# Designing a nanobody against a DUF2288 protein

The target is a DUF2288 domain-containing protein from Cellvibrionales.

Target sequence: MDRDELNIQTAKISWKELEIFFAKGSAIYVSSKLDLIDVGLEIFLDNKIKIKQWISDDMVSKVSDYQAEAWTNSDATLWSLVIKPWVLVQPLKVTSFHGENKN

Starting nanobody, numbered sequentially along the chain: QVQLQESGGGLVQAGGSLRLSCAASGSISSFLSSGWYRQAPGKEREFVAAIDSGGSTTYADSVKGRFTISRDNAKNTVYLQMNSLKPEDTAVYYCAVFTYTGGLRSYWGQGTQVTVSS

Predicted structure:
């Protein structure tokens, strides 16, 4: 598994369709500050040091009840990447004045 | 790609039982997850039950102890056994499956009506 293979496996999907994965505790939030594909690769490789660092920095976590409610109410669409048994989800990036968000 | 055919809906009295079936055009053991959602008139579609490729099951709190999801891999069919039905279970029930090769994607059936009379 490499970056190119993971990149083609990313997809946009509505949060409301992902409720099944939230209910089973397999939905994993990834901060928009991180590269979703990099996070997916490190989880696939079981890089516990990197994963623990991201968790400590609040960049990666199980989706919380608060996040899930907010995304339901806003009918959010998220980036997704499956690294079994996990479904990684990431908010779409906001376009800034000084650059483009390619997501 | 994936086609789903639901059956087993109908009218039933409170306290009764129904069994829903969802036949899939692909191997259900290869899906990331398969399950059921429902939508009552004027409400949002909500999760009911799911079974993953490893056979692990998950239920919404409102149906735990009353509903049982299962599958028959030889028939590529997912079942929802609904016992102790209540009027608030009245809804259109949708079968859903999730594939992940080439990106996470959902496929949905057309829905089957379940009506529980008091």
């Amino acid at each position: 598994m490499d970056r190119d293979e993971l990149n083609i496996q990313t997809a946009k999907i509505s949060w409301k369709e992902l409720e099944i994965f939230f209910a089973k505790g397999s939905a994993i939030y990834v901060s928009s500050k991180l590269d979703l594909i990099d996070v997916g690769l490190e989880i696939f490789l079981d890089n516990k040091i990197k994963i623990k660092q991201w968790i400590s920095d609040d960049m990666v976590s199980k989706v919380s009840d608060y996040q899930a409610e907010a995304w339901t109410n806003s009918d959010a669409t998220l980036w997704s990447l499956v690294i079994k048994p996990w479904v990684l989800v990431q908010p779409l990036k906001v376009t800034s004045f000084h650059g483009e968000n390619k997501n | 790609q994936v086609q789903l055919q639901e059956s087993g809906g109908g009218l039933v009295q409170a306290g009764g039982s129904l069994r829903l079936s969802c036949a899939a055009s692909g191997s259900i053991s290869s899906f990331l997850s398969s399950g059921w959602y429902r939508q009552a008139p004027g409400k949002e579609r909500e999760f009911v039950a799911a079974i993953d490729s490893g056979g692990s099951t998950t239920y919404a709190d409102s149906v735990k102890g009353r509903f049982t999801i299962s599958r028959d891999n030889a028939k590529n069919t997912v079942y929802l056994q609904m016992n102790s039905l209540k009027p608030e279970d009245t809804a259109v029930y949708y079968c859903a499956v999730f594939t992940y090769t080439g990106g996470l994607r959902s496929y949905w059936g057309q829905g089957t009506q379940v009506t529980v009379s008091s």

Every structure and binding outcome here is computed rather than measured.

## 1. Ser34 and Asp52

The nanobody's Ser34, in CDR1, grazes the target's Ile20, while Asp52, in CDR2, forms a salt bridge with the target's Lys24. What happens with threonine in place of Ser34 and phenylalanine in place of Asp52?

Result: Computed binding goes down. Phe52 lies against Ile20, Phe21 and Lys24, but Thr34 finds no steady partner, and the binder's Ser33 and Ala50 lose contacts. The missing salt bridge may be responsible, though neither mutation is tested alone.

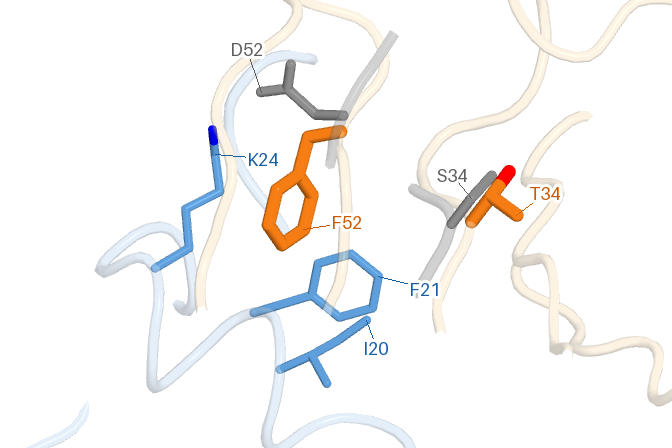
Phe52 and Thr34 near Ile20, Phe21 and Lys24, with old side chains gray, new ones orange and target residues blue. Only one of the repeated predictions is pictured each time, with dashes for its possible hydrogen bonds; the text goes by what most predictions agree on, which may be fewer bonds.

## 2. Phe98

In CDR3, Phe98 rests on the target's helical Glu17, Ile20 and Phe21. How does tyrosine fare in its place?

Result: The predicted effect is strongly negative, and the candidate has no reliable docked position. The added hydroxyl may be hard to accommodate with these particular neighbors.

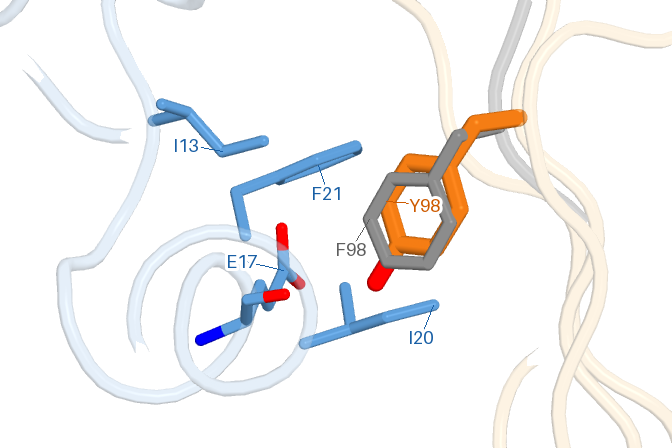
Tyrosine in place of Phe98, overlaid on the earlier pose near Ile13, Glu17, Ile20 and Phe21.

## 3. Ser106

Ser106, in CDR3, hydrogen-bonds to the target's Glu17. What about threonine in its place, keeping the hydroxyl and adding a methyl?

Result: This candidate ranks far lower, and its placement is uncertain. Branching next to the backbone could disturb the hydroxyl's aim.

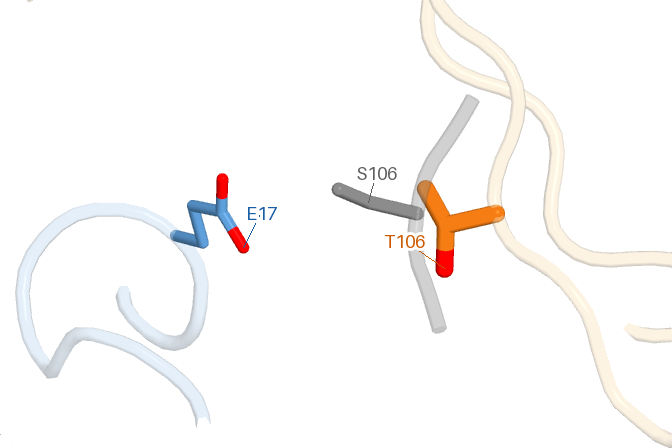
Threonine in place of Ser106, overlaid on the earlier pose beside Glu17.

## 4. Ala50

Ala50, in CDR2, touches the target's Ile20. What does the larger valine do in its place?

Result: The mutation is predicted to be neutral, so Ala50 stays. Val50 reaches Lys24 as well as Ile20, and the framework's Tyr37 gains packing against Ile20. There seems to be room here, but little reward for filling it.

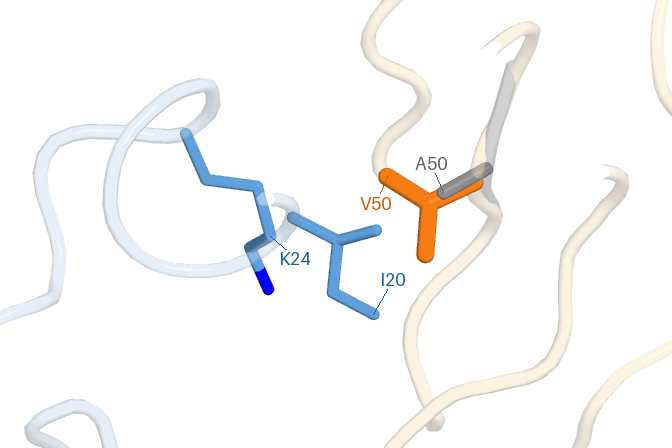
Valine in place of Ala50, with Ile20 and Lys24.

## 5. Phe98

Phe98 lays its ring across the target's Glu17, Ile20 and Phe21. What follows from serine in its place?

Result: Computed binding falls sharply, and no convincing complex emerges. A small polar side chain probably leaves the helix's hydrophobic face uncovered.

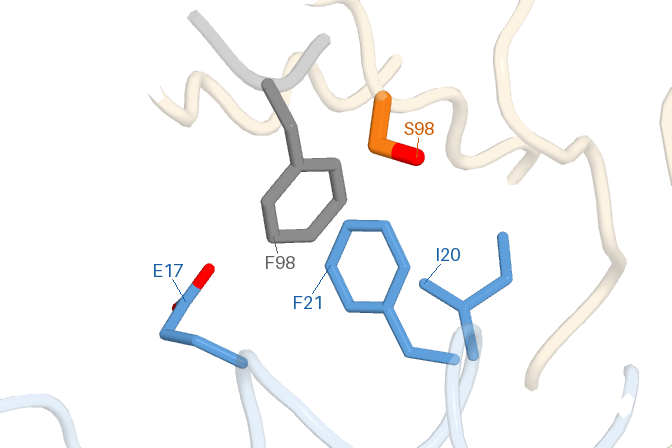
Serine in place of Phe98, with Glu17, Ile20 and Phe21.

## 6. Leu32 and Ser33

In CDR1, Leu32 nestles against the target's Phe21, Val82 and Lys84, and Ser33 touches Phe21. How does a candidate do with serine in place of Leu32 and lysine in place of Ser33?

Result: The pair is strongly disfavored by the calculation, with no dependable binding arrangement. Removing leucine's hydrophobic surface could hurt, as could adding positive charge near the target's lysines.

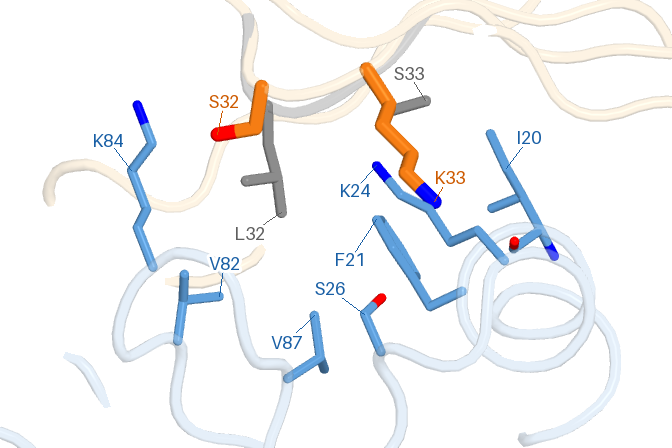
Ser32 and Lys33, overlaid on the earlier pose near Phe21, Lys24, Val82 and Lys84.

## 7. Gly103

Gly103, in CDR3, only brushes the target's stretch from Ile8 to Ala11. What comes of glutamine in place of Gly103?

Result: The candidate ranks lower. Gln103 does pack against Gln9, Thr10 and Ala11, and hydrogen-bonds to the Thr10 backbone. Those gains do not explain the decline; perhaps the loop needs glycine's backbone freedom.

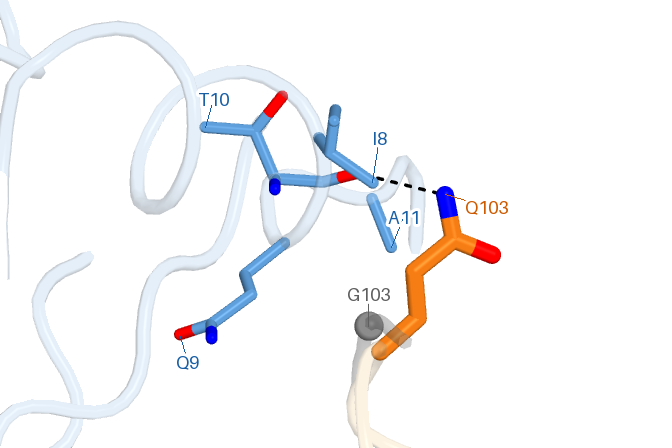
Glutamine in place of Gly103, with Ile8, Gln9, Thr10 and Ala11.

## 8. Ser106

The hydroxyl of Ser106 pairs with the target's Glu17. What if aspartate stands in its place?

Result: The mutation is predicted to be highly deleterious, and the docking becomes unreliable. Aspartate ordinarily cannot donate a hydrogen bond, and its negative charge would likely repel Glu17.

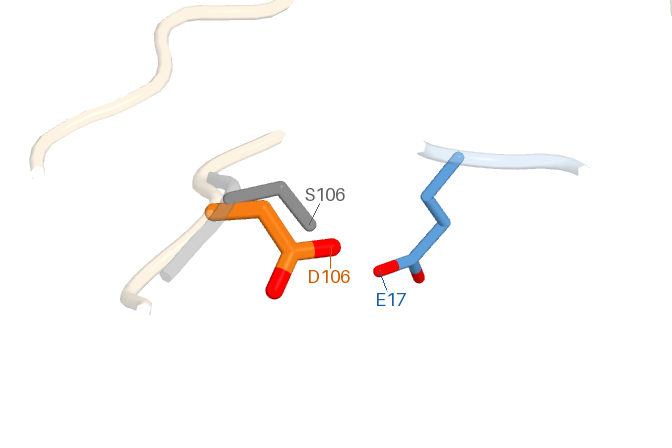
Aspartate in place of Ser106, overlaid on the earlier pose beside Glu17.

## 9. Leu104

Leu104, in CDR3, sits among the target's helical Phe21 and strand residues Ile13, Ser80 and Val82. How does phenylalanine compare in its place?

Result: Computed binding drops steeply, leaving no trustworthy model of the complex. Both side chains are hydrophobic, so the likely trouble is shape: a flat, rigid ring may not fit where leucine does.

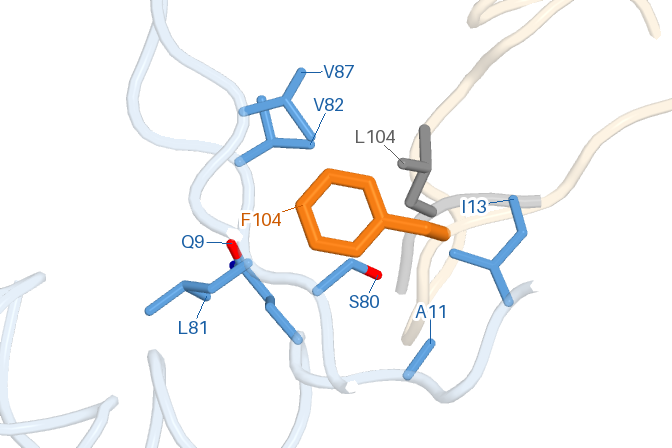
Phenylalanine in place of Leu104, overlaid on the earlier pose near Ile13, Ser80 and Val82.

## 10. Leu104

The same leucine contacts Ile13, Phe21, Ser80 and Val82 on the target. What about aspartate, similar in outline but charged, in place of Leu104?

Result: The predicted effect is severely negative, with no settled position for the nanobody. Burying a carboxylate among mostly nonpolar residues probably costs its hydration and offers little in return.

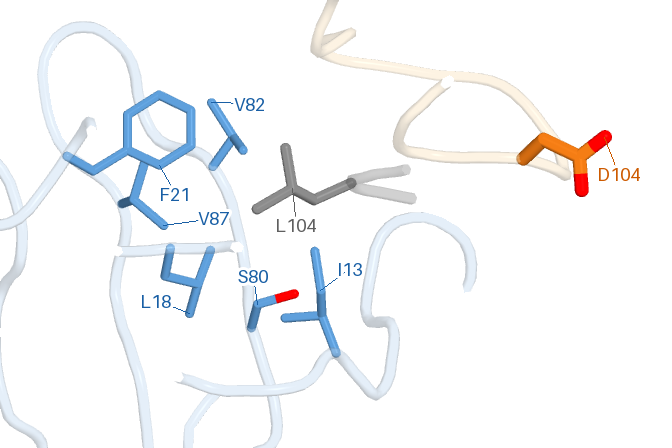
Aspartate in place of Leu104, overlaid on the earlier pose near Ile13, Phe21, Ser80 and Val82.

## 11. Gly103

Gly103 lies lightly along the target's Ile8, Gln9, Thr10 and Ala11. How is aspartate received in its place?

Result: It ranks far lower, and the binding geometry is uncertain. As with glutamine, a side chain may restrict the loop, and the charge could add a further cost.

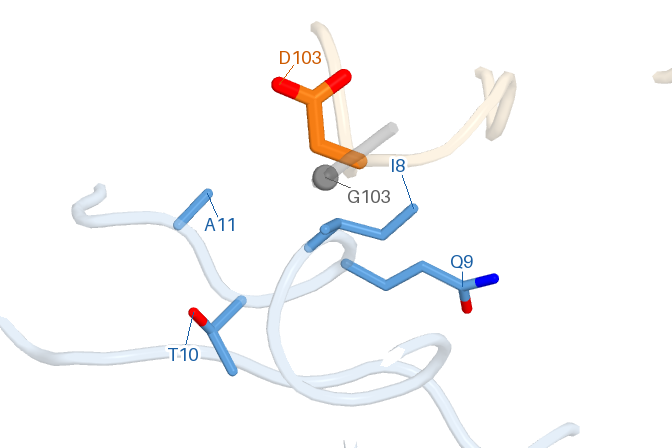
Aspartate in place of Gly103, overlaid on the earlier pose along Ile8 to Ala11.

## 12. Ser53

Ser53, in CDR2, makes glancing contact with Lys84 in a target loop. What does aspartate do in place of Ser53?

Result: The mutation is predicted to be beneficial, and this candidate becomes the running best. Asp53 forms a salt bridge with Lys84. The gain plausibly comes from giving a nearby positive charge a partner while sacrificing almost no contact.

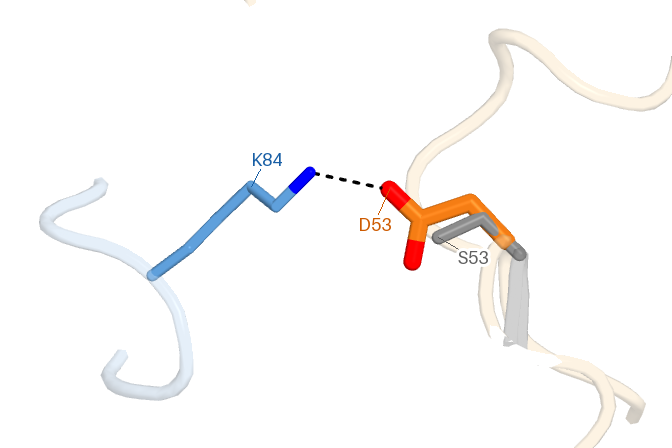
Aspartate in place of Ser53, with Lys84.

## 13. Leu104

In the running best, now carrying Asp53, Leu104 touches the target's Ile13, Ser80 and Val82. What happens with tryptophan in place of Leu104?

Result: The calculation heavily disfavors it and cannot place the nanobody with confidence. Taken with phenylalanine and aspartate, this suggests a pocket selective for both size and nonpolar character.

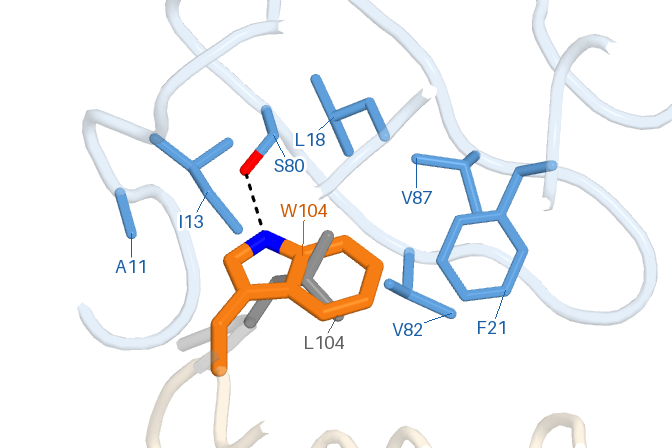
Tryptophan in place of Leu104, with Ile13, Phe21, Ser80 and Val82.

## 14. Asp52 and Thr58

In CDR2, Asp52 pairs with the target's Lys24, and Thr58 rests on Ile20, Ala23 and Lys24. What is the effect of glutamate in place of Asp52 and leucine in place of Thr58?

Result: Computed binding goes far down. Glu52 keeps the salt bridge, and Leu58 still meets Ala23 and Lys24, though not Ile20. Elsewhere, the binder's Glu44 loses its salt bridge to Lys16, Phe47 leaves Glu19, and Gly102 loses its backbone hydrogen bond to Gln9. Either larger side chain, or both, may nudge the whole nanobody out of position.

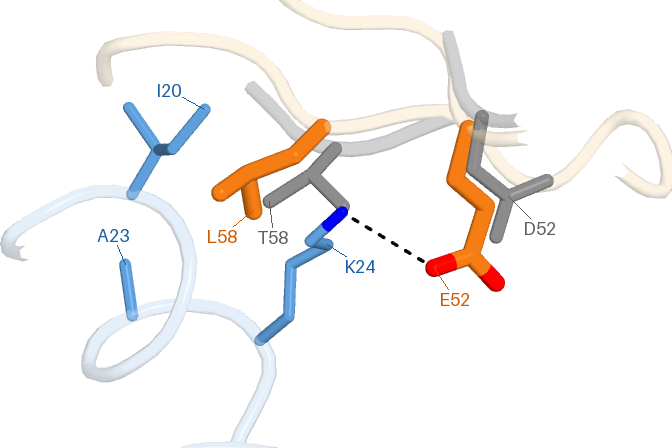
Glu52 and Leu58, with Ile20, Ala23 and Lys24.

## 15. Gly103

Gly103 skims the target from Ile8 to Ala11. How does the uncharged, branched threonine do in its place?

Result: This candidate ranks much lower. Thr103 contacts Gln9 and Ala11, and the binder's Leu104 gains Phe21, but the Gly102 backbone bond to Gln9 disappears. Every replacement tried here is disfavored, consistent with a loop shape that depends on glycine.

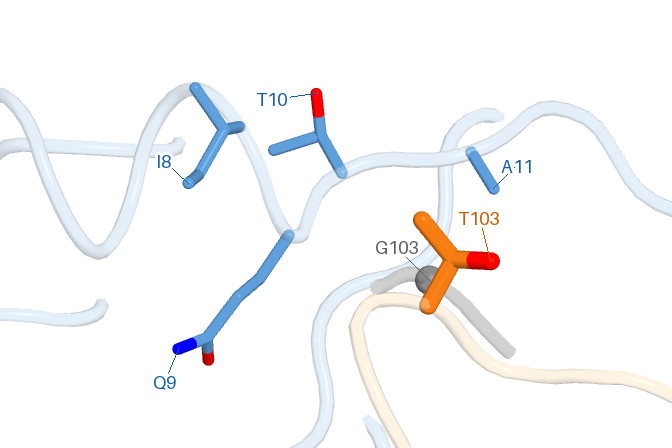
Threonine in place of Gly103, with Ile8, Gln9, Thr10 and Ala11.

## 16. Ser33 and Phe98

In the running best, Ser33 touches the target's Phe21, and Phe98 lies on Glu17 and Phe21. What happens with valine in place of Ser33 and tyrosine in place of Phe98?

Result: The predicted effect is positive, and both mutations join Asp53 in the running best. Val33 packs against Ile20 and Phe21. Tyr98 covers Glu17, Ile20 and Phe21 and hydrogen-bonds to the Glu17 backbone. The binder's Tyr37 also gains a bond to the Ile20 backbone, and Leu104 meets Phe21.

Tyrosine alone was strongly disfavored in candidate 2, so context evidently matters. Val33, Asp53 or both may help seat the ring where its hydroxyl finds a partner. Valine is never tested alone, so the credit cannot be divided.

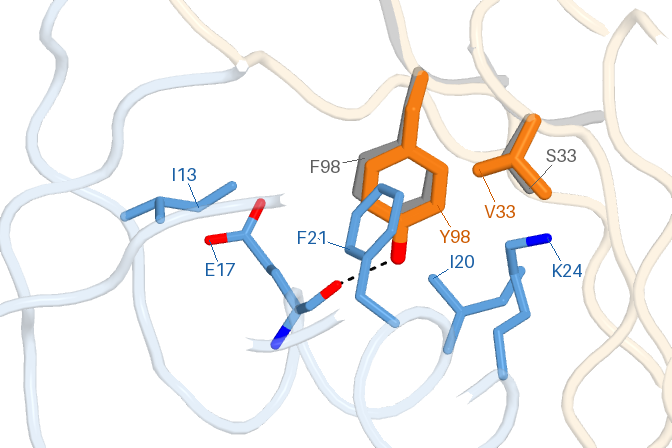
Val33 and Tyr98, with Ile13, Glu17, Ile20, Phe21 and Lys24.

## 17. Ser34 and Ser106

Ser34 has only marginal contact with the target's Ile20, and Ser106 hydrogen-bonds to Glu17. What comes of methionine in place of Ser34 and tyrosine in place of Ser106?

Result: Computed binding goes down. Met34 makes no lasting contact, while Tyr106 leans on Ile13 and Glu17 without serine's hydrogen bond. The binder's Arg45 gains a salt bridge to Glu17, and Tyr37 packs against Ile20. These additions may not repay the lost bond, although Met34 could also be responsible.

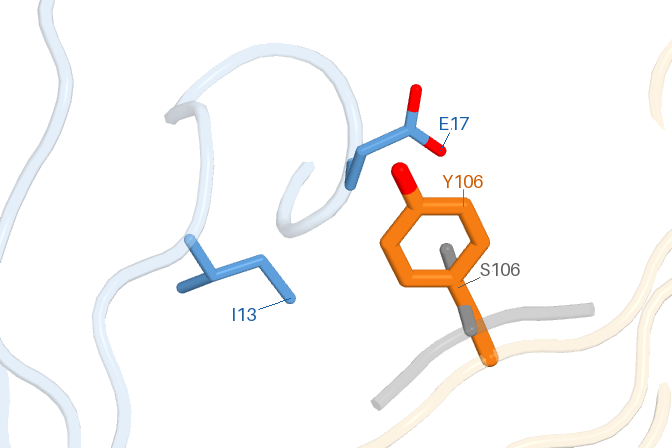
Tyrosine in place of Ser106, with Ile13 and Glu17.

## 18. Tyr100 and Leu104

In CDR3, Tyr100 lies against the target's Val82 and Lys84, and Leu104 against Ile13, Phe21, Ser80 and Val82. How does the design respond to methionine in place of Tyr100 and aspartate in place of Leu104?

Result: The combination is predicted to be highly deleterious, and no credible docking remains. Asp104 did the same alone in candidate 10, so it could account for the loss, leaving methionine's effect unknown.

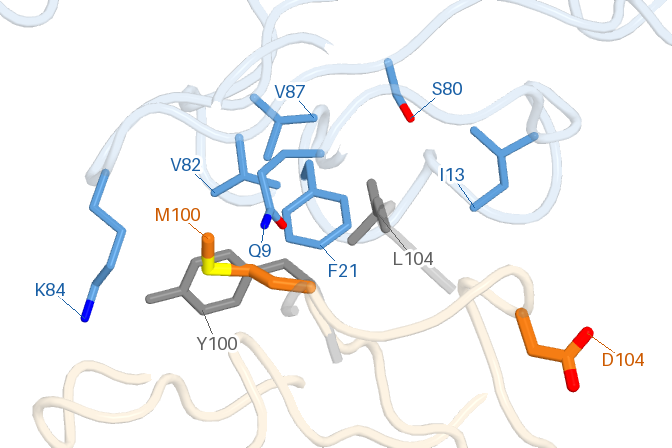
Met100 and Asp104, overlaid on the earlier pose near Ile13, Phe21, Val82 and Lys84.

## 19. Tyr98

Tyr98 spans the target's Glu17, Ile20 and Phe21 and bonds to the Glu17 backbone. What does leucine do in its place?

Result: The candidate ranks far lower. Leu98 reaches only Phe21, the hydrogen bond is gone, and the binder's Thr58 loses Ala23. Hydrophobicity alone seems insufficient here without an aromatic ring's reach.

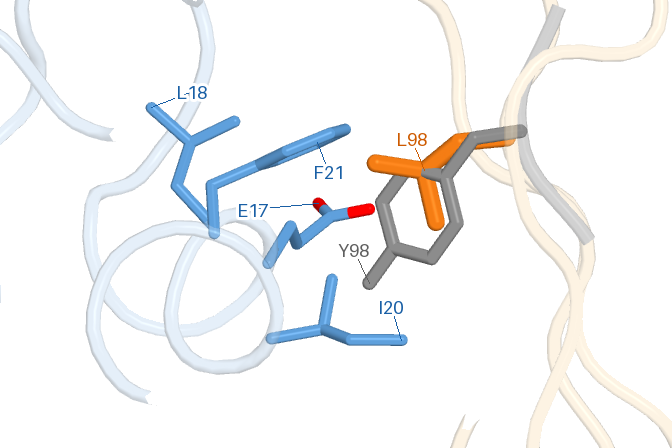
Leucine in place of Tyr98, with Glu17, Leu18, Ile20 and Phe21.

## What this target wants

The best design overall is candidate 16, carrying Val33, Asp53 and Tyr98. It ranks far above the starting nanobody, and its predicted interface is confident.

Final sequence: QVQLQESGGGLVQAGGSLRLSCAASGSISSFLVSGWYRQAPGKEREFVAAIDDGGSTTYADSVKGRFTISRDNAKNTVYLQMNSLKPEDTAVYYCAVYTYTGGLRSYWGQGTQVTVSS

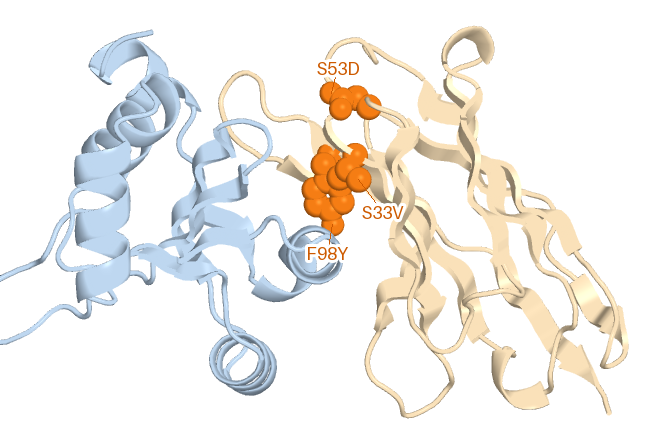
The final complex, with the target pale blue, the binder pale orange and side chains that differ from the start as orange spheres.

The predictions favor hydrophobic cover over the target's Ile20, Phe21 and Val82. The binder supplies it with Leu32, Val33, Phe47, Ala50 and Tyr100, an aromatic ring at 98, and leucine at 104 between helix and strands. Tyrosine at 98 is favored only in the company of Val33 and Asp53.

Around that core, the modelled interface pairs the target's lysines with acidic binder residues: Lys16 with Glu44, Lys24 with Asp52, and Lys84 with Asp53. Ser106 offers a small hydroxyl to Glu17, while Tyr37 and Gly102 hydrogen-bond to the Ile20 backbone and Gln9, respectively.

The calculations argue against rings or negative charge at 104, non-aromatic residues at 98, side chains at 103, and replacing Ser106. Paired changes at 32 and 33 toward polar residues, or at 52 and 58 toward longer ones, are also disfavored. Extra contacts alone do not raise predicted binding; the favored candidates add a salt bridge or hydrogen bonds while keeping the hydrophobic core in place.